The target is a helix-turn-helix DNA binding domain protein.

Target sequence: MSAPVALEDLGWKDDAVEKIISLSHAQLIFSADDLAREMRKPPHPNMVGAAFTAARAAGHIRPIGYQTSTTKSRNGGVIRSWTRCTKKAGTS

The binding site includes the end of a helix (H25, A26), the following loop (Q27, L28, I29), a second helix carrying D34 and R37, and strand residues such as I64 to Q67 and S81. The binder is a nanobody, numbered sequentially rather than by an antibody scheme.

Starting sequence: QLQLVESGGGLVQAGGSLRLSCTASGSVSQMGWFRQGPGKEREFVAVIIISSGRTYYVDSVKGRFTISRDNAKNTLYLQMNSLKSEDTAVYYCAANTYGPNAKIYWGKGTRVTVSS

Folding the sequences together gives this model.
Amino acid sequence: MSAPVALEDLGWKDDAVEKIISLSHAQLIFSADDLAREMRKPPHPNMVGAAFTAARAAGHIRPIGYQTSTTKSRNGGVIRSWTRCTKKAGTS
Amino acid sequence: QLQLVESGGGLVQAGGSLRLSCTASGSVSQMGWFRQGPGKEREFVAVIIISSGRTYYVDSVKGRFTISRDNAKNTLYLQMNSLKSEDTAVYYCAANTYGPNAKIYWGKGTRVTVSS
Repeated sequence: MSAPVALEDLGWKDDAVEKIISLSHAQLIFSADDLAREMRKPPHPNMVGAAFTAARAAGHIRPIGYQTSTTKSRNGGVIRSWTRCTKKAGTS
Repeated sequence: QLQLVESGGGLVQAGGSLRLSCTASGSVSQMGWFRQGPGKEREFVAVIIISSGRTYYVDSVKGRFTISRDNAKNTLYLQMNSLKSEDTAVYYCAANTYGPNAKIYWGKGTRVTVSS
């Protein structure tokens, strides 16, 4: 049984995916820390990873490595760095 | 608008070294290098975060390539050592600006050919 979702939490994952795509056009590399600066708090912490996974699966981003988190809740933990994925194209 | 001018590409034998340079015409938040090999997609090589000095590298170049920056000249360097034939590519300087209208800018590229 899950807790009720506050009205402002509705659509958080979709909004996060949109923001991740926007970040990919604005920064060479980015992470969950960049998303946290641009977004309201997620309803559950695992939704951040789910948003990045969804953006990756849709072909928008790819992982490039790990970095130390600057988010207070992570307190120096390791998070993944991402960059924009170029479309799979037959052009050369 | 932001302009990025690369130099330093050329032909080098495997095992050799080369240093690439890129000068930015204005303020940037991140600067880095991407490369595109023959018939391949452009791939990430290295980036430096200007405010912190933190650097990130693709695994295939770790220990061989070093990214650095000369703040006084607003110039990014890529020192490439122990070059391999698979490093053959056009190397592109890239940078992003800061703020609500931030975007990524690309240089024209400089060609690196590693012969065996």

All structures and binding effects here are model predictions, so experiments could tell a different story. Each design mutates the best nanobody so far, called the template, and is compared with it.

## Design 1: T55K/A102S

Binder T55, in the CDR2 region, has no stable target contact, while A102 in CDR3 grazes target A26. What do lysine and serine change?

Prediction: Predicted affinity rises, and both mutations enter the template. S102 hydrogen-bonds to the backbone of target A26, and binder R54 gains a bond to the backbone of target Y66. K55 makes no lasting contact, so serine's hydroxyl is a plausible cause, though neither mutation is tested alone.

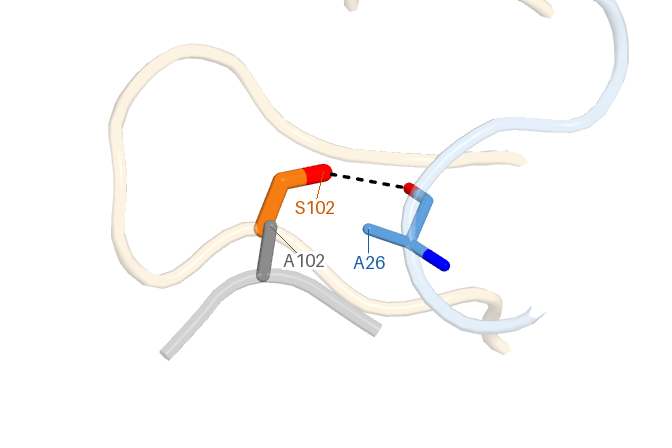
A102S beside target A26, with the old side chain gray, the new one orange and target residues blue. In every panel, a dashed line is a polar contact in that particular model; a bond that most other predictions lack is treated as absent in the text.

## Design 2: R54N/A94Y

R54 in CDR2 bonds to the backbone of target Y66 and rests against Q67. Binder A94, at the base of CDR3, touches target L28. How do asparagine and tyrosine fare?

Prediction: Predicted affinity falls sharply, and no reliable binding arrangement emerges. Tyrosine may be too large for the space beside L28, but its effect cannot be separated from R54N here.

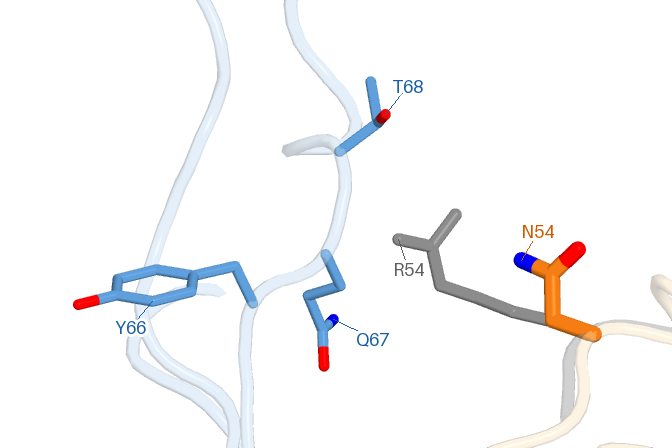
R54N, overlaid on the template's pose, near target Y66, Q67 and T68.

## Design 3: S102F/I104F

Binder S102 bonds to target A26, while I104 lies along target H25 through L28 and shares a backbone hydrogen bond with H25. What happens with phenylalanine at both positions?

Prediction: The pair is predicted to be strongly deleterious. The nanobody cannot be placed with confidence, perhaps because two rigid rings crowd the end of the target helix.

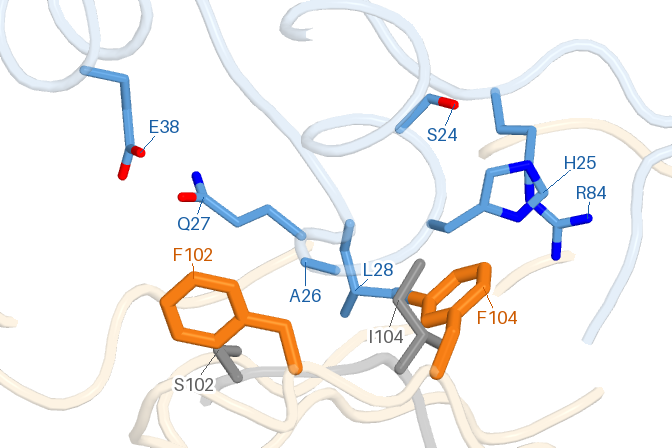
S102F/I104F with target S24 through L28, E38 and R84.

## Design 4: Y56L/S102M/I104L

Binder Y56 contacts target I29 and hydrogen-bonds to Q67 and S81. S102 and I104 meet the target's H25 to L28 stretch. What if all three carry nonaromatic, hydrophobic side chains?

Prediction: Predicted binding is reduced. L56 touches target I29 and I64, M102 touches target Q27, and L104 keeps much of isoleucine's packing. All three positions lose their hydrogen bonds, which hydrophobic contact probably fails to repay.

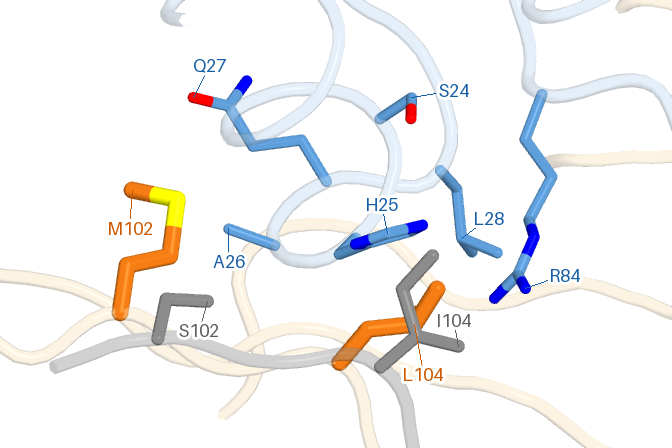
S102M/I104L with target S24 through L28 and R84.

## Design 5: S29G/R54N/K103R

Binder S29 in CDR1 has no persistent contact, R54 engages target Y66 and Q67, and K103 brushes target H25 and A26. Does this trio shift binding?

Prediction: Predicted binding is essentially unchanged, so the template stays. G29 and R103 resemble their predecessors in contacts, while N54 disengages. Arginine's bond thus looks dispensable, pointing to A94Y as the likelier problem in design 2.

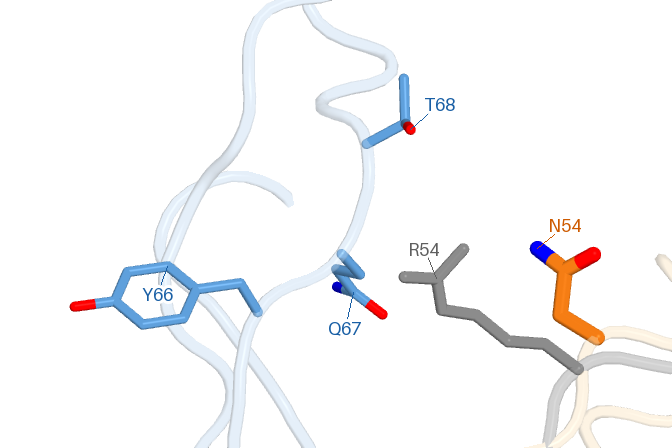
R54N beside target Y66, Q67 and T68.

## Design 6: N96D

N96 in CDR3 sits against target A26 and Q27 and bonds to the backbone of L28. What does a similarly shaped, negatively charged residue do?

Prediction: Predicted affinity increases, and N96D is carried forward. D96 keeps the Q27 contact and the L28 bond. A carboxylate may accept a backbone hydrogen bond more strongly than a neutral amide does.

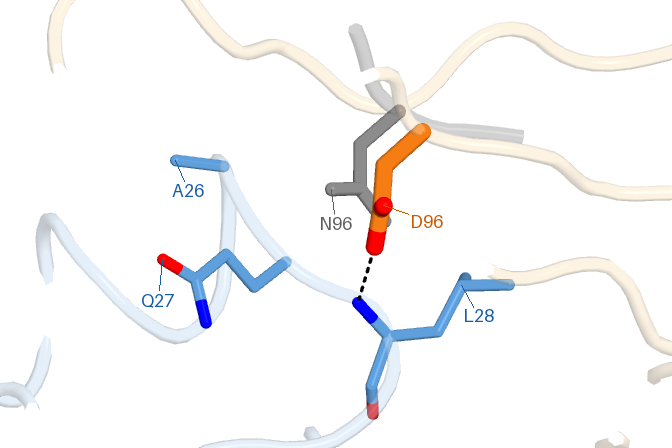
N96D beside target A26, Q27 and L28.

## Design 7: G32M/R54V

Binder G32, just after CDR1, lightly touches target L28, and R54 bonds to target Y66. How do two hydrophobic replacements behave?

Prediction: Predicted binding is greatly reduced, with no dependable model of the complex. Since position 54 tolerates losing its bond in design 5, methionine crowding L28 is the likelier explanation, although valine may contribute.

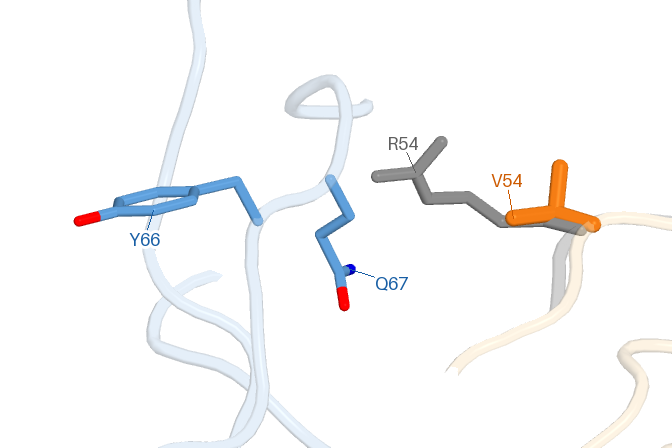
R54V, overlaid on the template's pose, near target Y66 and Q67.

## Design 8: Y56T/S102W

Binder Y56 now spans target I29, I64, G65 and S81, bonding to S81 and the Y66 backbone. S102 bonds to target A26. What follows from shrinking one and enlarging the other?

Prediction: Predicted affinity decreases steeply. W102 retains the A26 bond and leans on A26 and Q27, but T56 only skims I29. Losing tyrosine's broad ring and far-reaching hydroxyl probably explains much of the drop.

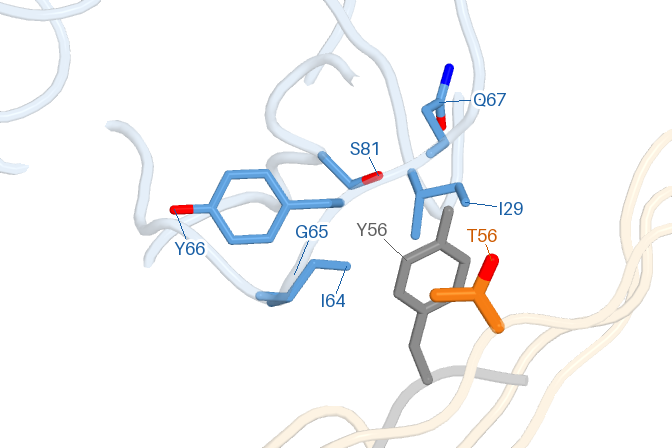
Y56T with target I29, I64 through Q67, and S81.

## Design 9: D96N/K103R

Binder D96 contacts target Q27 and bonds to L28, while K103 grazes target H25 and A26. Do these conservative swaps matter?

Prediction: Together they are predicted to be deleterious. Both positions keep their contacts, but design 6 suggests that the missing charge at 96 is responsible.

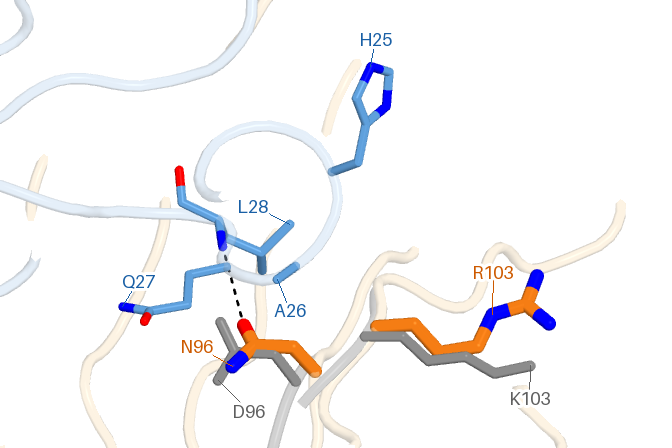
D96N/K103R beside target H25 through L28.

## Design 10: Y98R

Y98 in CDR3 rests on target Q27 and hydrogen-bonds to D34 and R37. How does arginine compare?

Prediction: The mutation is predicted to be neutral and is not kept. R98 loses both bonds but still lies against Q27, suggesting that those bonds add little on balance.

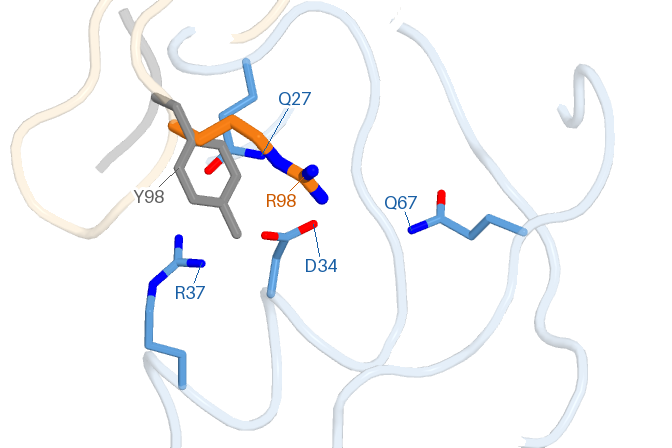
Y98R with target Q27, D34, R37 and Q67.

## Design 11: R54Q

Binder R54 bonds to the backbone of target Y66. What does uncharged glutamine do there?

Prediction: Predicted binding is about unchanged, and the template stands. Q54 bonds to the same backbone, so a positive charge seems unnecessary.

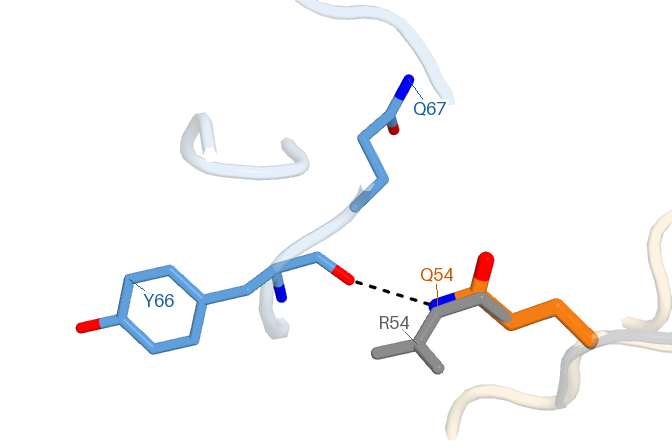
R54Q beside target Y66 and Q67.

## Design 12: S29A/R54Q/Y98R

Binder S29 lacks a stable contact, R54 bonds to target Y66, and Y98 reaches target Q27, D34 and R37. What happens when the previous two mutations join S29A?

Prediction: Predicted binding is improved, and all three enter the template. A29 has no regular partner, Q54 merely brushes Y66, and R98 rests on Q27. These contacts do not explain the gain, which could come from S29A or the combination.

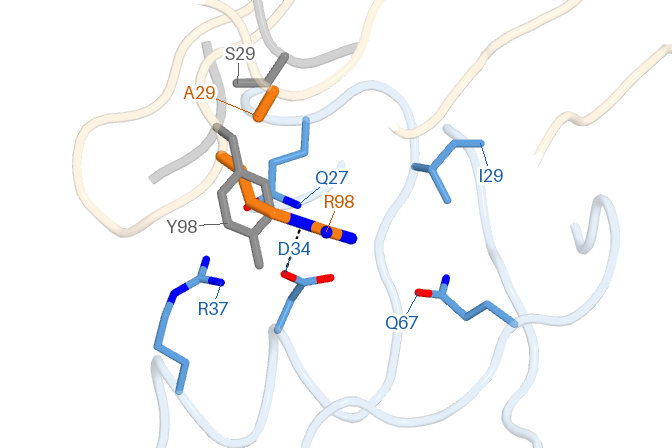
S29A/Y98R with target Q27, I29, D34, R37 and Q67.

## Design 13: R98D

Binder R98 lies against target Q27. What does reversing its charge do?

Prediction: Predicted affinity falls. D98 has no lasting contact, and neighboring binder G99 loses its backbone bond to target Q27. Aspartate may be too short to cover Q27, or may be repelled by target D34.

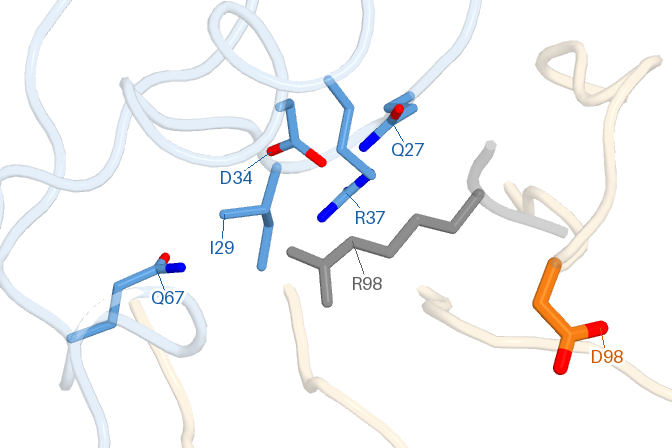
R98D with target Q27, I29, D34, R37 and Q67.

## Design 14: S102P/I104L

Binder S102 touches and bonds to target A26, and I104 covers target H25 through L28. How do proline and leucine compare?

Prediction: Predicted affinity decreases. P102 meets Q27 but loses the A26 bond, while L104 gains a backbone bond to A26 and leaves Q27. Binder R98 and G99 also lose Q27, suggesting that CDR3 shifts.

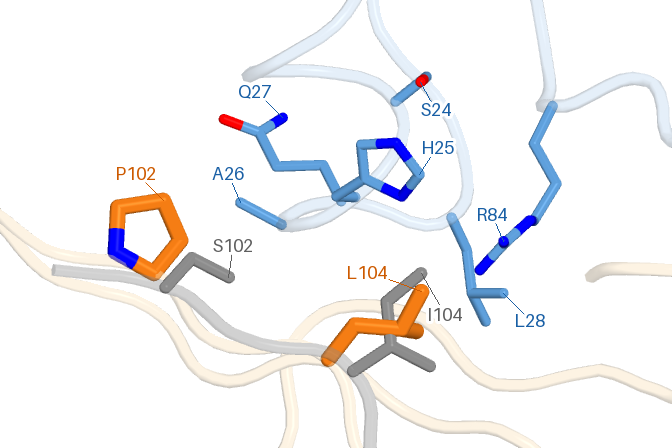
S102P/I104L with target S24 through L28 and R84.

## Design 15: I49M/A94I/R98H

I49 in CDR2 skims target I29 and Q67, A94 touches target L28, and R98 touches target Q27. What comes of changing all three?

Prediction: The combination is predicted to be highly deleterious. M49 grazes Q67, I94 still meets L28, and H98 bonds to Q27, but binder F34 loses L28 and G99 loses its Q27 bond. Extra bulk at 94 is again a suspect, though not isolated.

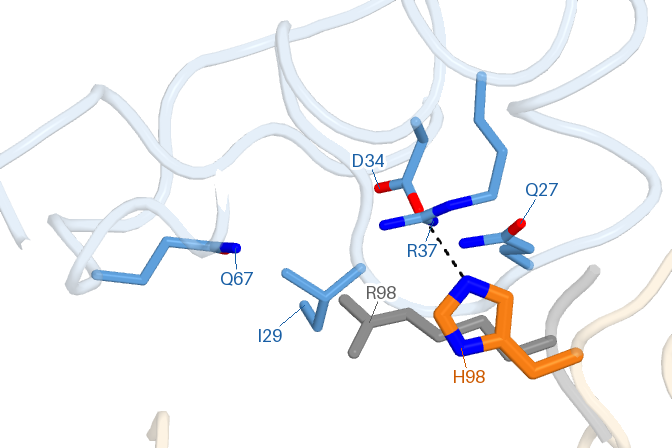
R98H with target Q27, I29, D34, R37 and Q67.

## Design 16: D96N/K103R

In the current template, D96 contacts target Q27 and bonds to L28, while K103 brushes target A26. How does the pair from design 9 behave in this background?

Prediction: Predicted binding is again reduced. N96 keeps its contacts and R103 stays peripheral, but binder R98 and G99 lose target Q27. The result fits a preference for negative charge at 96.

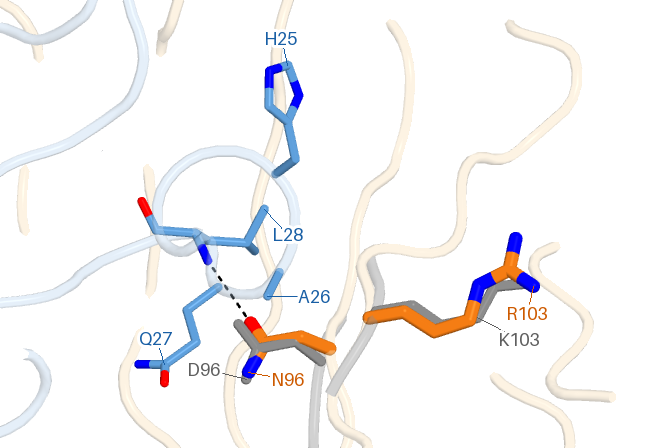
D96N/K103R with target H25, A26, Q27 and L28.

## What this target wants

Design 12 is the best overall, with predicted binding far better than the start. It carries S29A/R54Q/T55K/N96D/Y98R/A102S.

Final sequence: QLQLVESGGGLVQAGGSLRLSCTASGSVAQMGWFRQGPGKEREFVAVIIISSGQKYYVDSVKGRFTISRDNAKNTLYLQMNSLKSEDTAVYYCAADTRGPNSKIYWGKGTRVTVSS

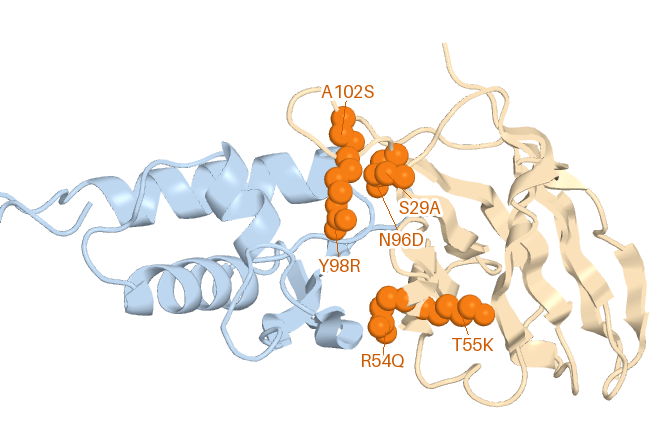
The final complex, with the target pale blue, the binder pale orange and side chains that differ from the start as orange spheres.

The predictions favor a hydrophobic cradle for target L28 and I29, formed by binder F34, F44, V47, Y56, A94 and I104. Around it, polar side chains grip the target's backbone: Q30 at I29, D96 at L28 and S102 at A26. Aspartate over asparagine at 96 is the clearest single preference. Combined mutations also support tyrosine at 56, a small polar residue at 102 and isoleucine at 104.

Binder position 54 accepts several polar side chains, while 98 suits arginine or tyrosine, both long enough to lie against target Q27. The predictions disfavor aspartate at 98. With less certainty, because these mutations come in groups, they also argue against added bulk at 32 or 94, losing the ring at 56, and large hydrophobic residues or proline at 102.